Side-chain replacements in a minibinder for the Weissella IrrE N-terminal-like domain-containing protein

The target is the IrrE N-terminal-like domain-containing protein from Weissella.

Target sequence: MDFSELEERIDTQINAAGIGMVYEELEPYDPDIVFIREGKHPLIVINALSATGIPVVARKAHELSHVLDGDGSARSYTFSIGFKNSAERIANRGMVWRLAKIIYEDIPLENRNYYDFMNWFNLPSDFEAIVEESVRHA

Starting binder sequence: GRMTREQLEDVVESQEAEKEAHRIFLRDVAEGRIEDTPETQREVEYREELIDAIENLIAVVRARLAQ

Computed backbone of the complex, before any changes:
């Protein structure tokens, strides 16, 4: 899958939402971070040196989903592929939904394969239920 | 886009405050003011990871401000 157009579409959504975004050279396993600040534009920090194996477009969509789907409180979140708490569950669901909406917007249901989605983004099996639901309904 | 010097200073200030808020939560759990359930322990682990990430980011931003 060529992610460049997908990433451009996600970057456009980040920009349209008024969210700042920077790339920083952190340690290879340091997470990406989003800062949601009272009265200030949110800021996403993407680890340019990430060695996690999750494509950057998915990591961006995850942080975007903290901003758009979260409870609105001022706080910071780290990227986590797991489902450690309710905020991460919401952001992971939003990530999958936003990617699926773009990927499948013009693809009929019978031509959608949610296992392909999981493989493209290197998602663990914990994601299967939300991926199947999102791909089916996108 | 690049952050301005003022924005970099704002990030440091806000992230130091966020880090302190996380430390207060961790202290409250350790001292029994917050019930120590399995759900609370998952939140403790998340906040410990976030403190580490915030410290790394603050170091990067401060290095940029010094240039």

Every structure and every change in binding described here comes from computation, not measurement.

Round 1. The starting binder has no reliably modelled position on the target, so its contacts are unknown. What follows from E18K, a charge reversal in its first helix, together with A53L, a larger nonpolar side chain in its second? Prediction: The calculation disfavors the pair. The variant cannot be placed reliably either, so no contacts explain the result, and the parent sequence stays.

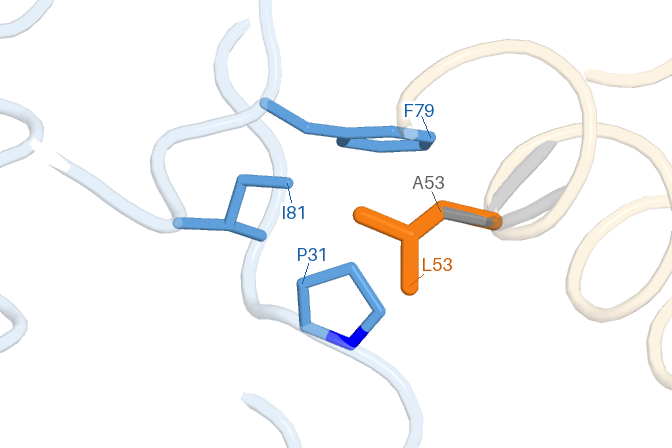
A53L near target P31, F79 and I81, with the old binder laid onto the new pose, the old side chain gray, the new one orange and target residues blue. Each close-up shows one of several predicted models, with close polar atoms joined by dashes; the text follows the consensus of the predictions, so the two can differ.

Round 2. Binder Y46, in helix 2, also has no known partners. How does Y46R, trading an aromatic ring for a flexible, positive side chain, fare? Prediction: Predicted affinity is lower, and the replacement is dropped. The binder's placement remains too uncertain to suggest a cause.

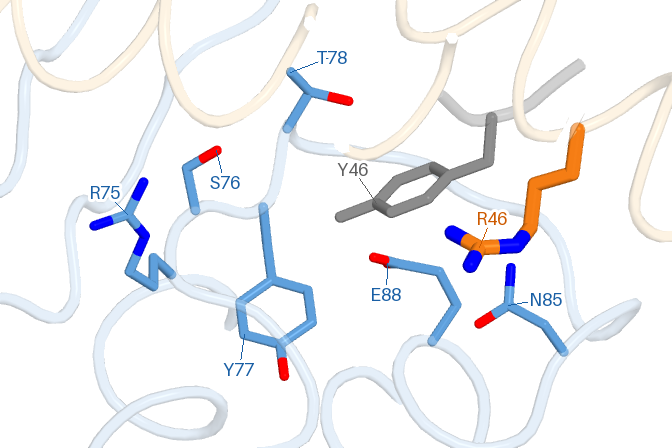
Y46R with target residues including T78, N85 and E88.

Round 3. What happens when L57K puts a charge in place of a helix 2 leucine whose contacts are likewise undefined? Prediction: By the model, this variant is less likely to bind, so L57 stays. There is still no dependable complex to interpret.

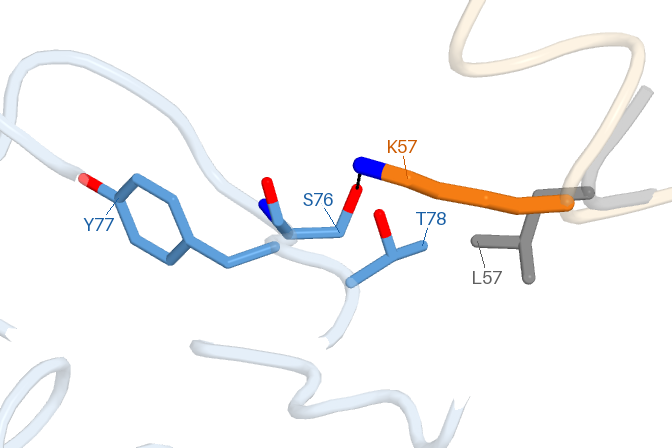
L57K near target S76, Y77 and T78, with the old binder laid onto the new pose.

Round 4. L50A trims another helix 2 leucine, again without assignable contacts, to a methyl group. What is the effect? Prediction: Predicted binding is improved, and the variant becomes the parent sequence. The binder now takes a defined position, with A50 just grazing target T78. The smaller side chain may let this version of the binder settle more easily, though so faint a contact explains little.

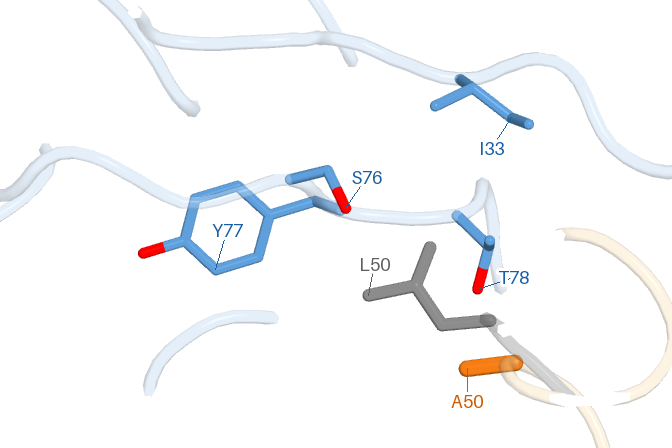
L50A with target I33, S76, Y77 and T78.

Round 5. Binder Q15, in helix 1, makes a hydrogen bond to target S76. What does Q15Y do by exchanging its amide for an aromatic ring? Prediction: Predicted affinity is higher, and Y15 is carried forward. The binder shifts, and Y15 lies against target F35 and L43. Binder E18 and I54 also come to rest on F35, while binder H22 takes over hydrogen bonding to S76. Binder M3, D10 and V11 lose their packing against target E24, K40 and F35, respectively. The ring probably suits this hydrophobic patch better than glutamine does, although the gain may belong to the whole rearrangement.

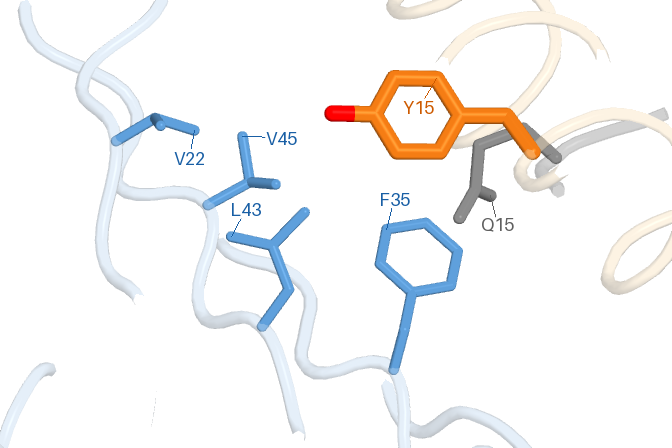
Q15Y near target V22, F35, L43 and V45, with the old binder laid onto the new pose.

Round 6. Binder Y46 now hydrogen bonds to the backbone of target T78 and to target E88, against which it also packs. Binder R5, in helix 1, has no lasting contact. How do R5D and Y46H fare together? Prediction: The pair is strongly disfavored by the calculation and is discarded. The binder no longer has a reliable position. Histidine may be too short to make tyrosine's hydrogen bonds, but the charge reversal at position 5 could also contribute.

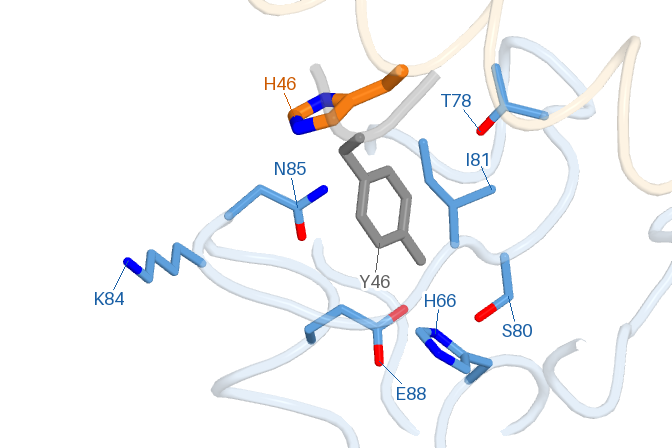
Y46H with target residues including H66, T78 and E88.

Round 7. In helix 2, binder E49 forms a salt bridge with target K84. What comes of E49F, which puts a neutral ring there? Prediction: Predicted binding is greatly reduced, so E49 remains. No well-defined complex emerges, plausibly because phenylalanine offers the lysine no opposite charge and adds bulk at a polar site.

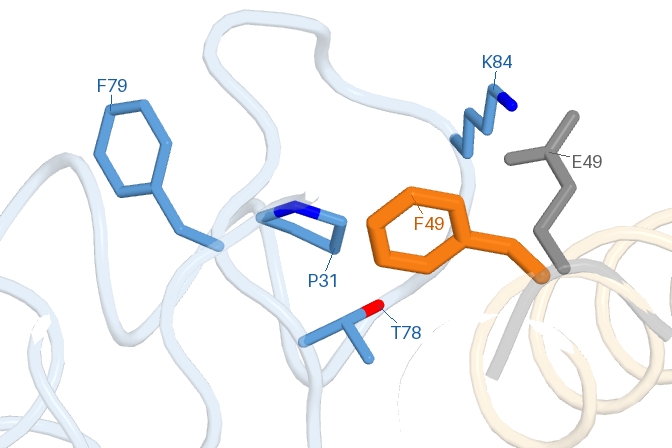
E49F near target P31, T78, F79 and K84, with the variant laid onto the earlier design's pose.

Round 8. Binder A53 sits against target P31. How does the longer, flexible nonpolar side chain of A53M perform? Prediction: The model makes this variant far less likely to bind, and it is set aside. Its placement is uncertain. Helix 2 probably approaches the target's loop so closely here that methionine has no room.

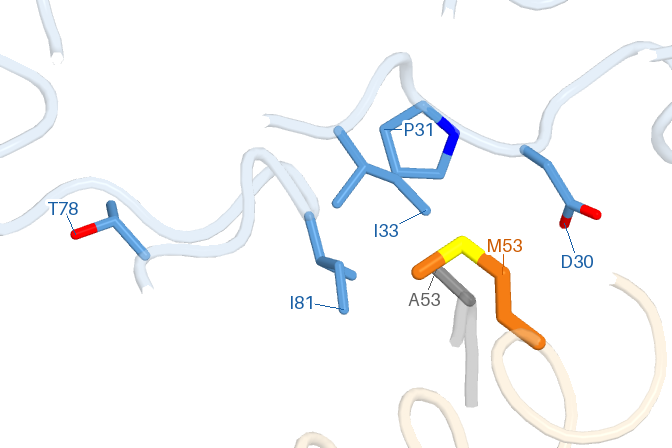
A53M with target residues including D30, P31 and I33.

Round 9. In the current parent sequence, L57 nestles among target E24, L26, I33, F35 and V45. What does L57K do in this setting? Prediction: Predicted affinity is much lower, and leucine is retained. The defined binding position is lost. Although E24 could offer an opposite charge, the site is mostly hydrophobic, and burying lysine's amino group there is likely to be costly.

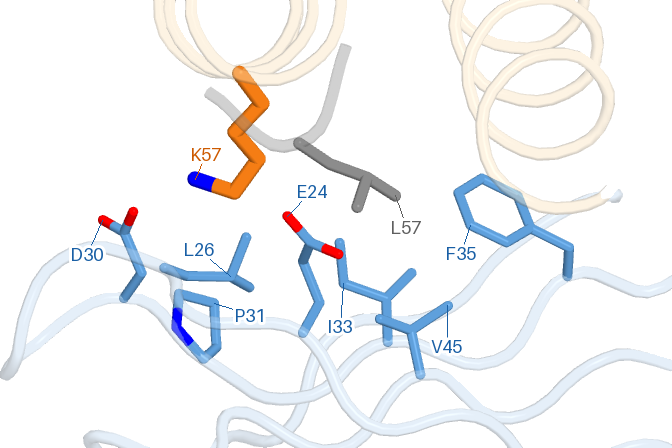
L57K with target residues including E24, L26, I33, F35 and V45.

Round 10. Binder E18 rests on target F35 and R75 and forms a salt bridge with the latter. Binder R64, late in helix 2, pairs with target E24. What results from E18M with R64H? Prediction: The calculation heavily disfavors the combination, and neither replacement is kept. The binder cannot be placed with confidence. Losing the charge pairs is a reasonable explanation, but the two effects cannot be separated.

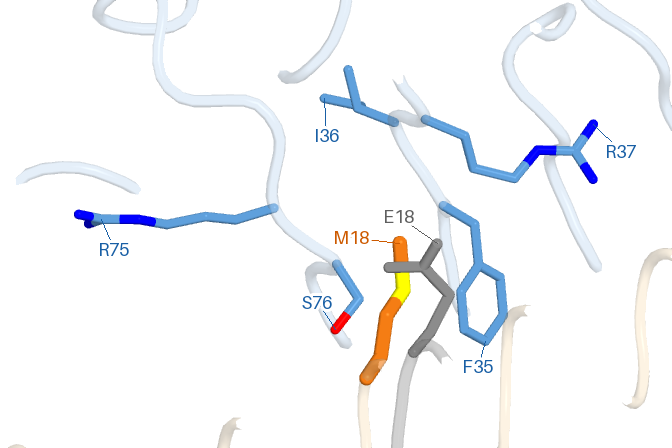
E18M with target residues including F35, R75 and S76.

Round 11. E49Y replaces the binder's partner for target K84, while L57I reshapes the side chain lying among target L26, F35 and their neighbors. How does the pair compare with the parent sequence? Prediction: Predicted binding is sharply reduced, and the parent sequence stands. No trustworthy complex is obtained. The earlier E49F result suggests that a ring at position 49 could be enough to cause this, so isoleucine's own effect is unknown.

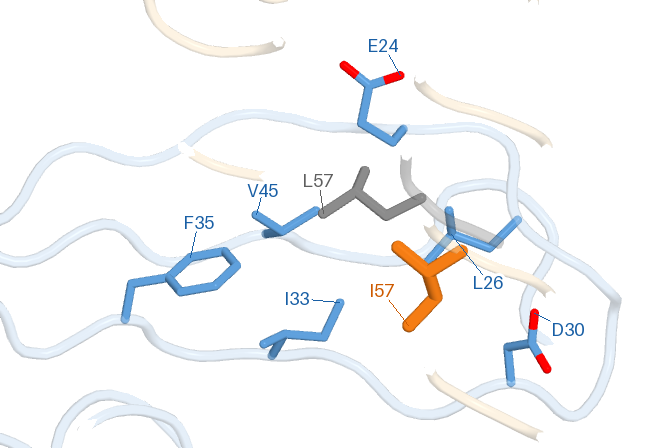
L57I with target residues including L26, I33, F35 and V45.

Round 12. Binder E39, in helix 2, makes no consistent contact with the target. What follows when E39A removes its charge? Prediction: The calculation favors the replacement, which joins the parent sequence. A39 has no consistent partner either, so contacts do not explain the gain. Alanine's preference for helices, or the smaller net negative charge, might help.

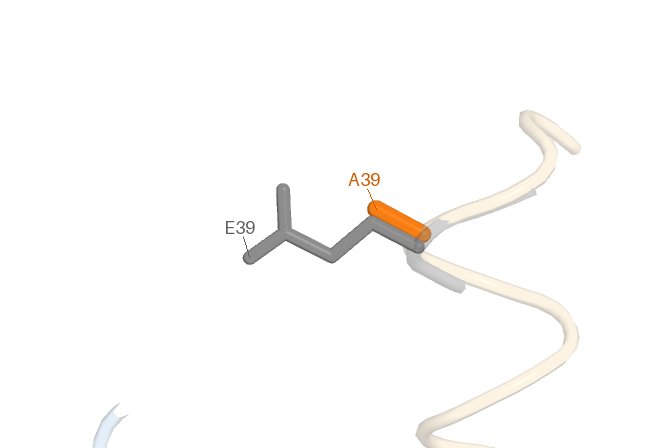
E39A, with no target residue near enough to draw.

Round 13. Binder Q7, in helix 1, has no regular partner, and A50 only brushes target T78. What happens when Q7E adds a negative charge and A50L restores the original leucine? Prediction: Predicted affinity is higher, and both replacements are carried forward. L50 packs against target Y77 and T78, while E7 remains unengaged. Binder D10 gains a salt bridge to target R37, and binder E18 and Y46 gain hydrogen bonds to target S76 and T78, respectively. Since removing this leucine helped in round 4, its value may depend on the shifted arrangement that came with Y15. Neither replacement is tested alone here, so neither can take sole credit.

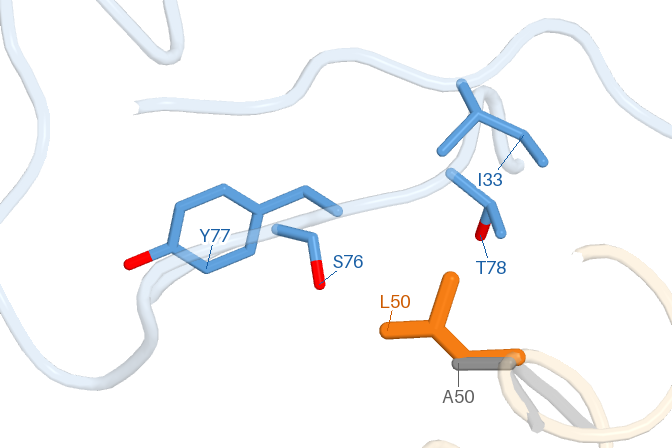
A50L with target I33, S76, Y77 and T78.

Round 14. Neither G1, in the binder's opening loop, nor A59, in helix 2, keeps contact with the target. What do the more polar G1S and A59E do? Prediction: Predicted binding is essentially unchanged, and the pair is not adopted. Neither new side chain finds a lasting partner, as expected if both face solvent.

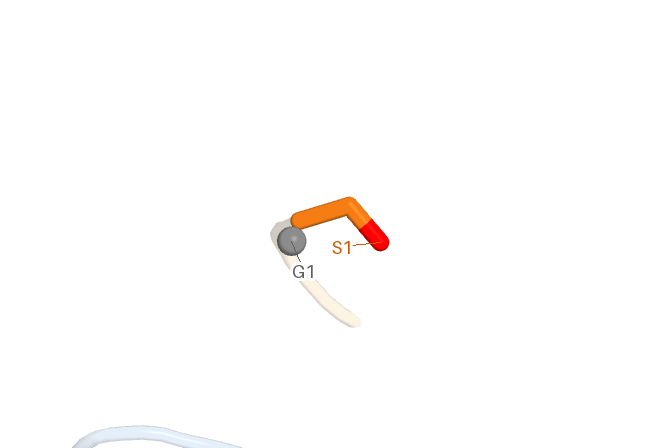
G1S, with no target residue close enough to show.

Round 15. Binder E55, in helix 2, has no stable target contact. Does reversing its charge with E55R matter? Prediction: By the model, the variant is about as likely to bind as the parent sequence, which stays. R55 is also unengaged, suggesting that the sign of this charge matters little.

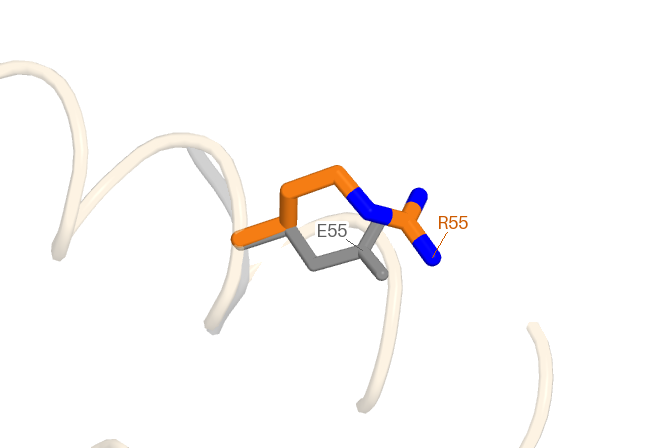
E55R, with no target residue within drawing range.

Round 16. What happens when G1S and E55R are combined, at two binder positions without regular target partners? Prediction: Predicted affinity is about the same, and neither is kept. S1 lightly brushes target M21, apparently too little to matter, and R55 still has no partner.

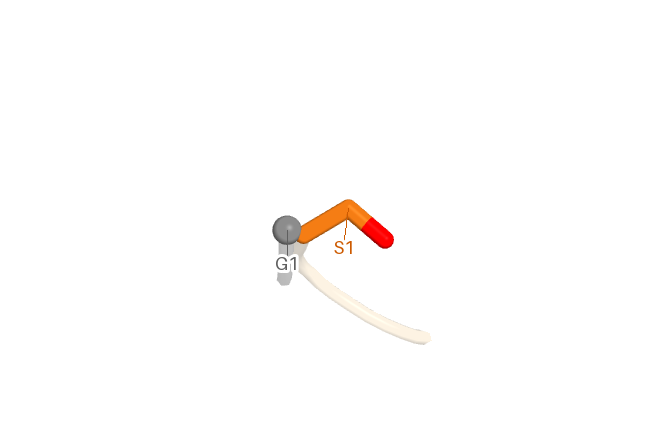
G1S, with no target residue near enough to appear.

Round 17. Binder E48, in helix 2, makes no persistent contact. What does E48D do by shortening the side chain while keeping its charge? Prediction: The calculation is roughly indifferent, so E48 stays. D48 does not engage the target either, which probably explains the tolerance.

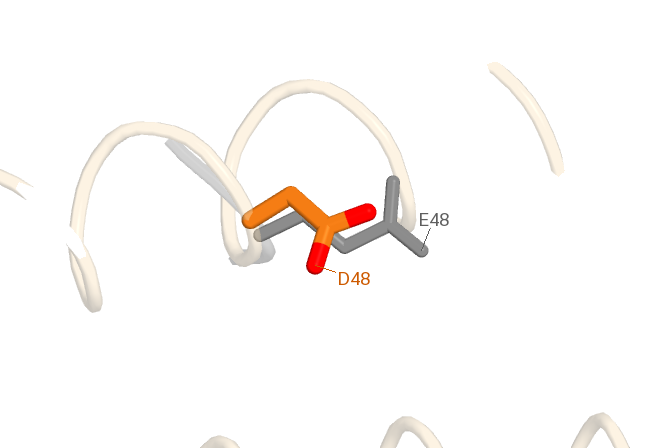
E48D, with no target residue close enough to draw.

The best design overall is the one from round 13, with much higher predicted affinity than the start. It carries Q7E, Q15Y and E39A, position 50 having returned to leucine.

Final binder sequence: GRMTREELEDVVESYEAEKEAHRIFLRDVAEGRIEDTPATQREVEYREELIDAIENLIAVVRARLAQ

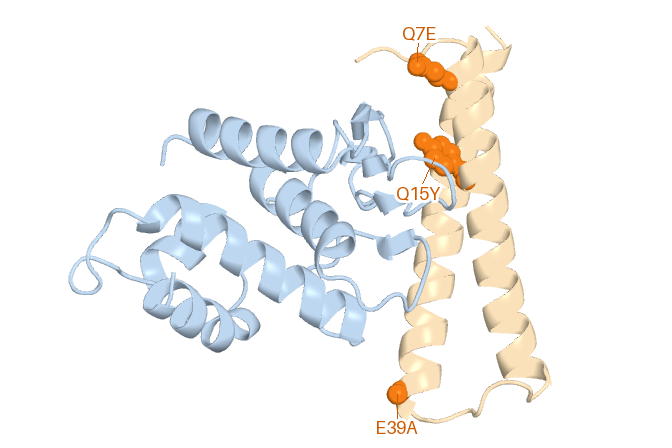
The whole final complex, with the target pale blue, the binder pale orange and the side chains that differ from the start as orange spheres.

For this target, the predictions favor nonpolar cover over F35 and the surrounding hydrophobic surface. The binder supplies it with an aromatic Y15 against target F35 and L43, I54 against F35, and L57 against L26, F35 and V45. A small residue is preferred at binder position 53, beside target P31 and I33. Leucine at position 50 fits against target Y77 and T78 in the final arrangement, though its benefit appears to depend on context.

Around that core, the favored design offers matched polar partners: acidic D10 for target R37 and K40, acidic E49 for target K84, and basic R64 for target E24. Binder E18 and H22 hydrogen bond to target S76, and binder Y46 reaches both T78 and E88 on the target.

The predictions argue against lysine at binder position 57, extra bulk at 53 and an aromatic ring at 49. Less directly, because the replacements came in pairs, they discourage disturbing E18, Y46 and R64. The replacements tried at positions 1, 48, 55 and 59 leave predicted binding about where it was.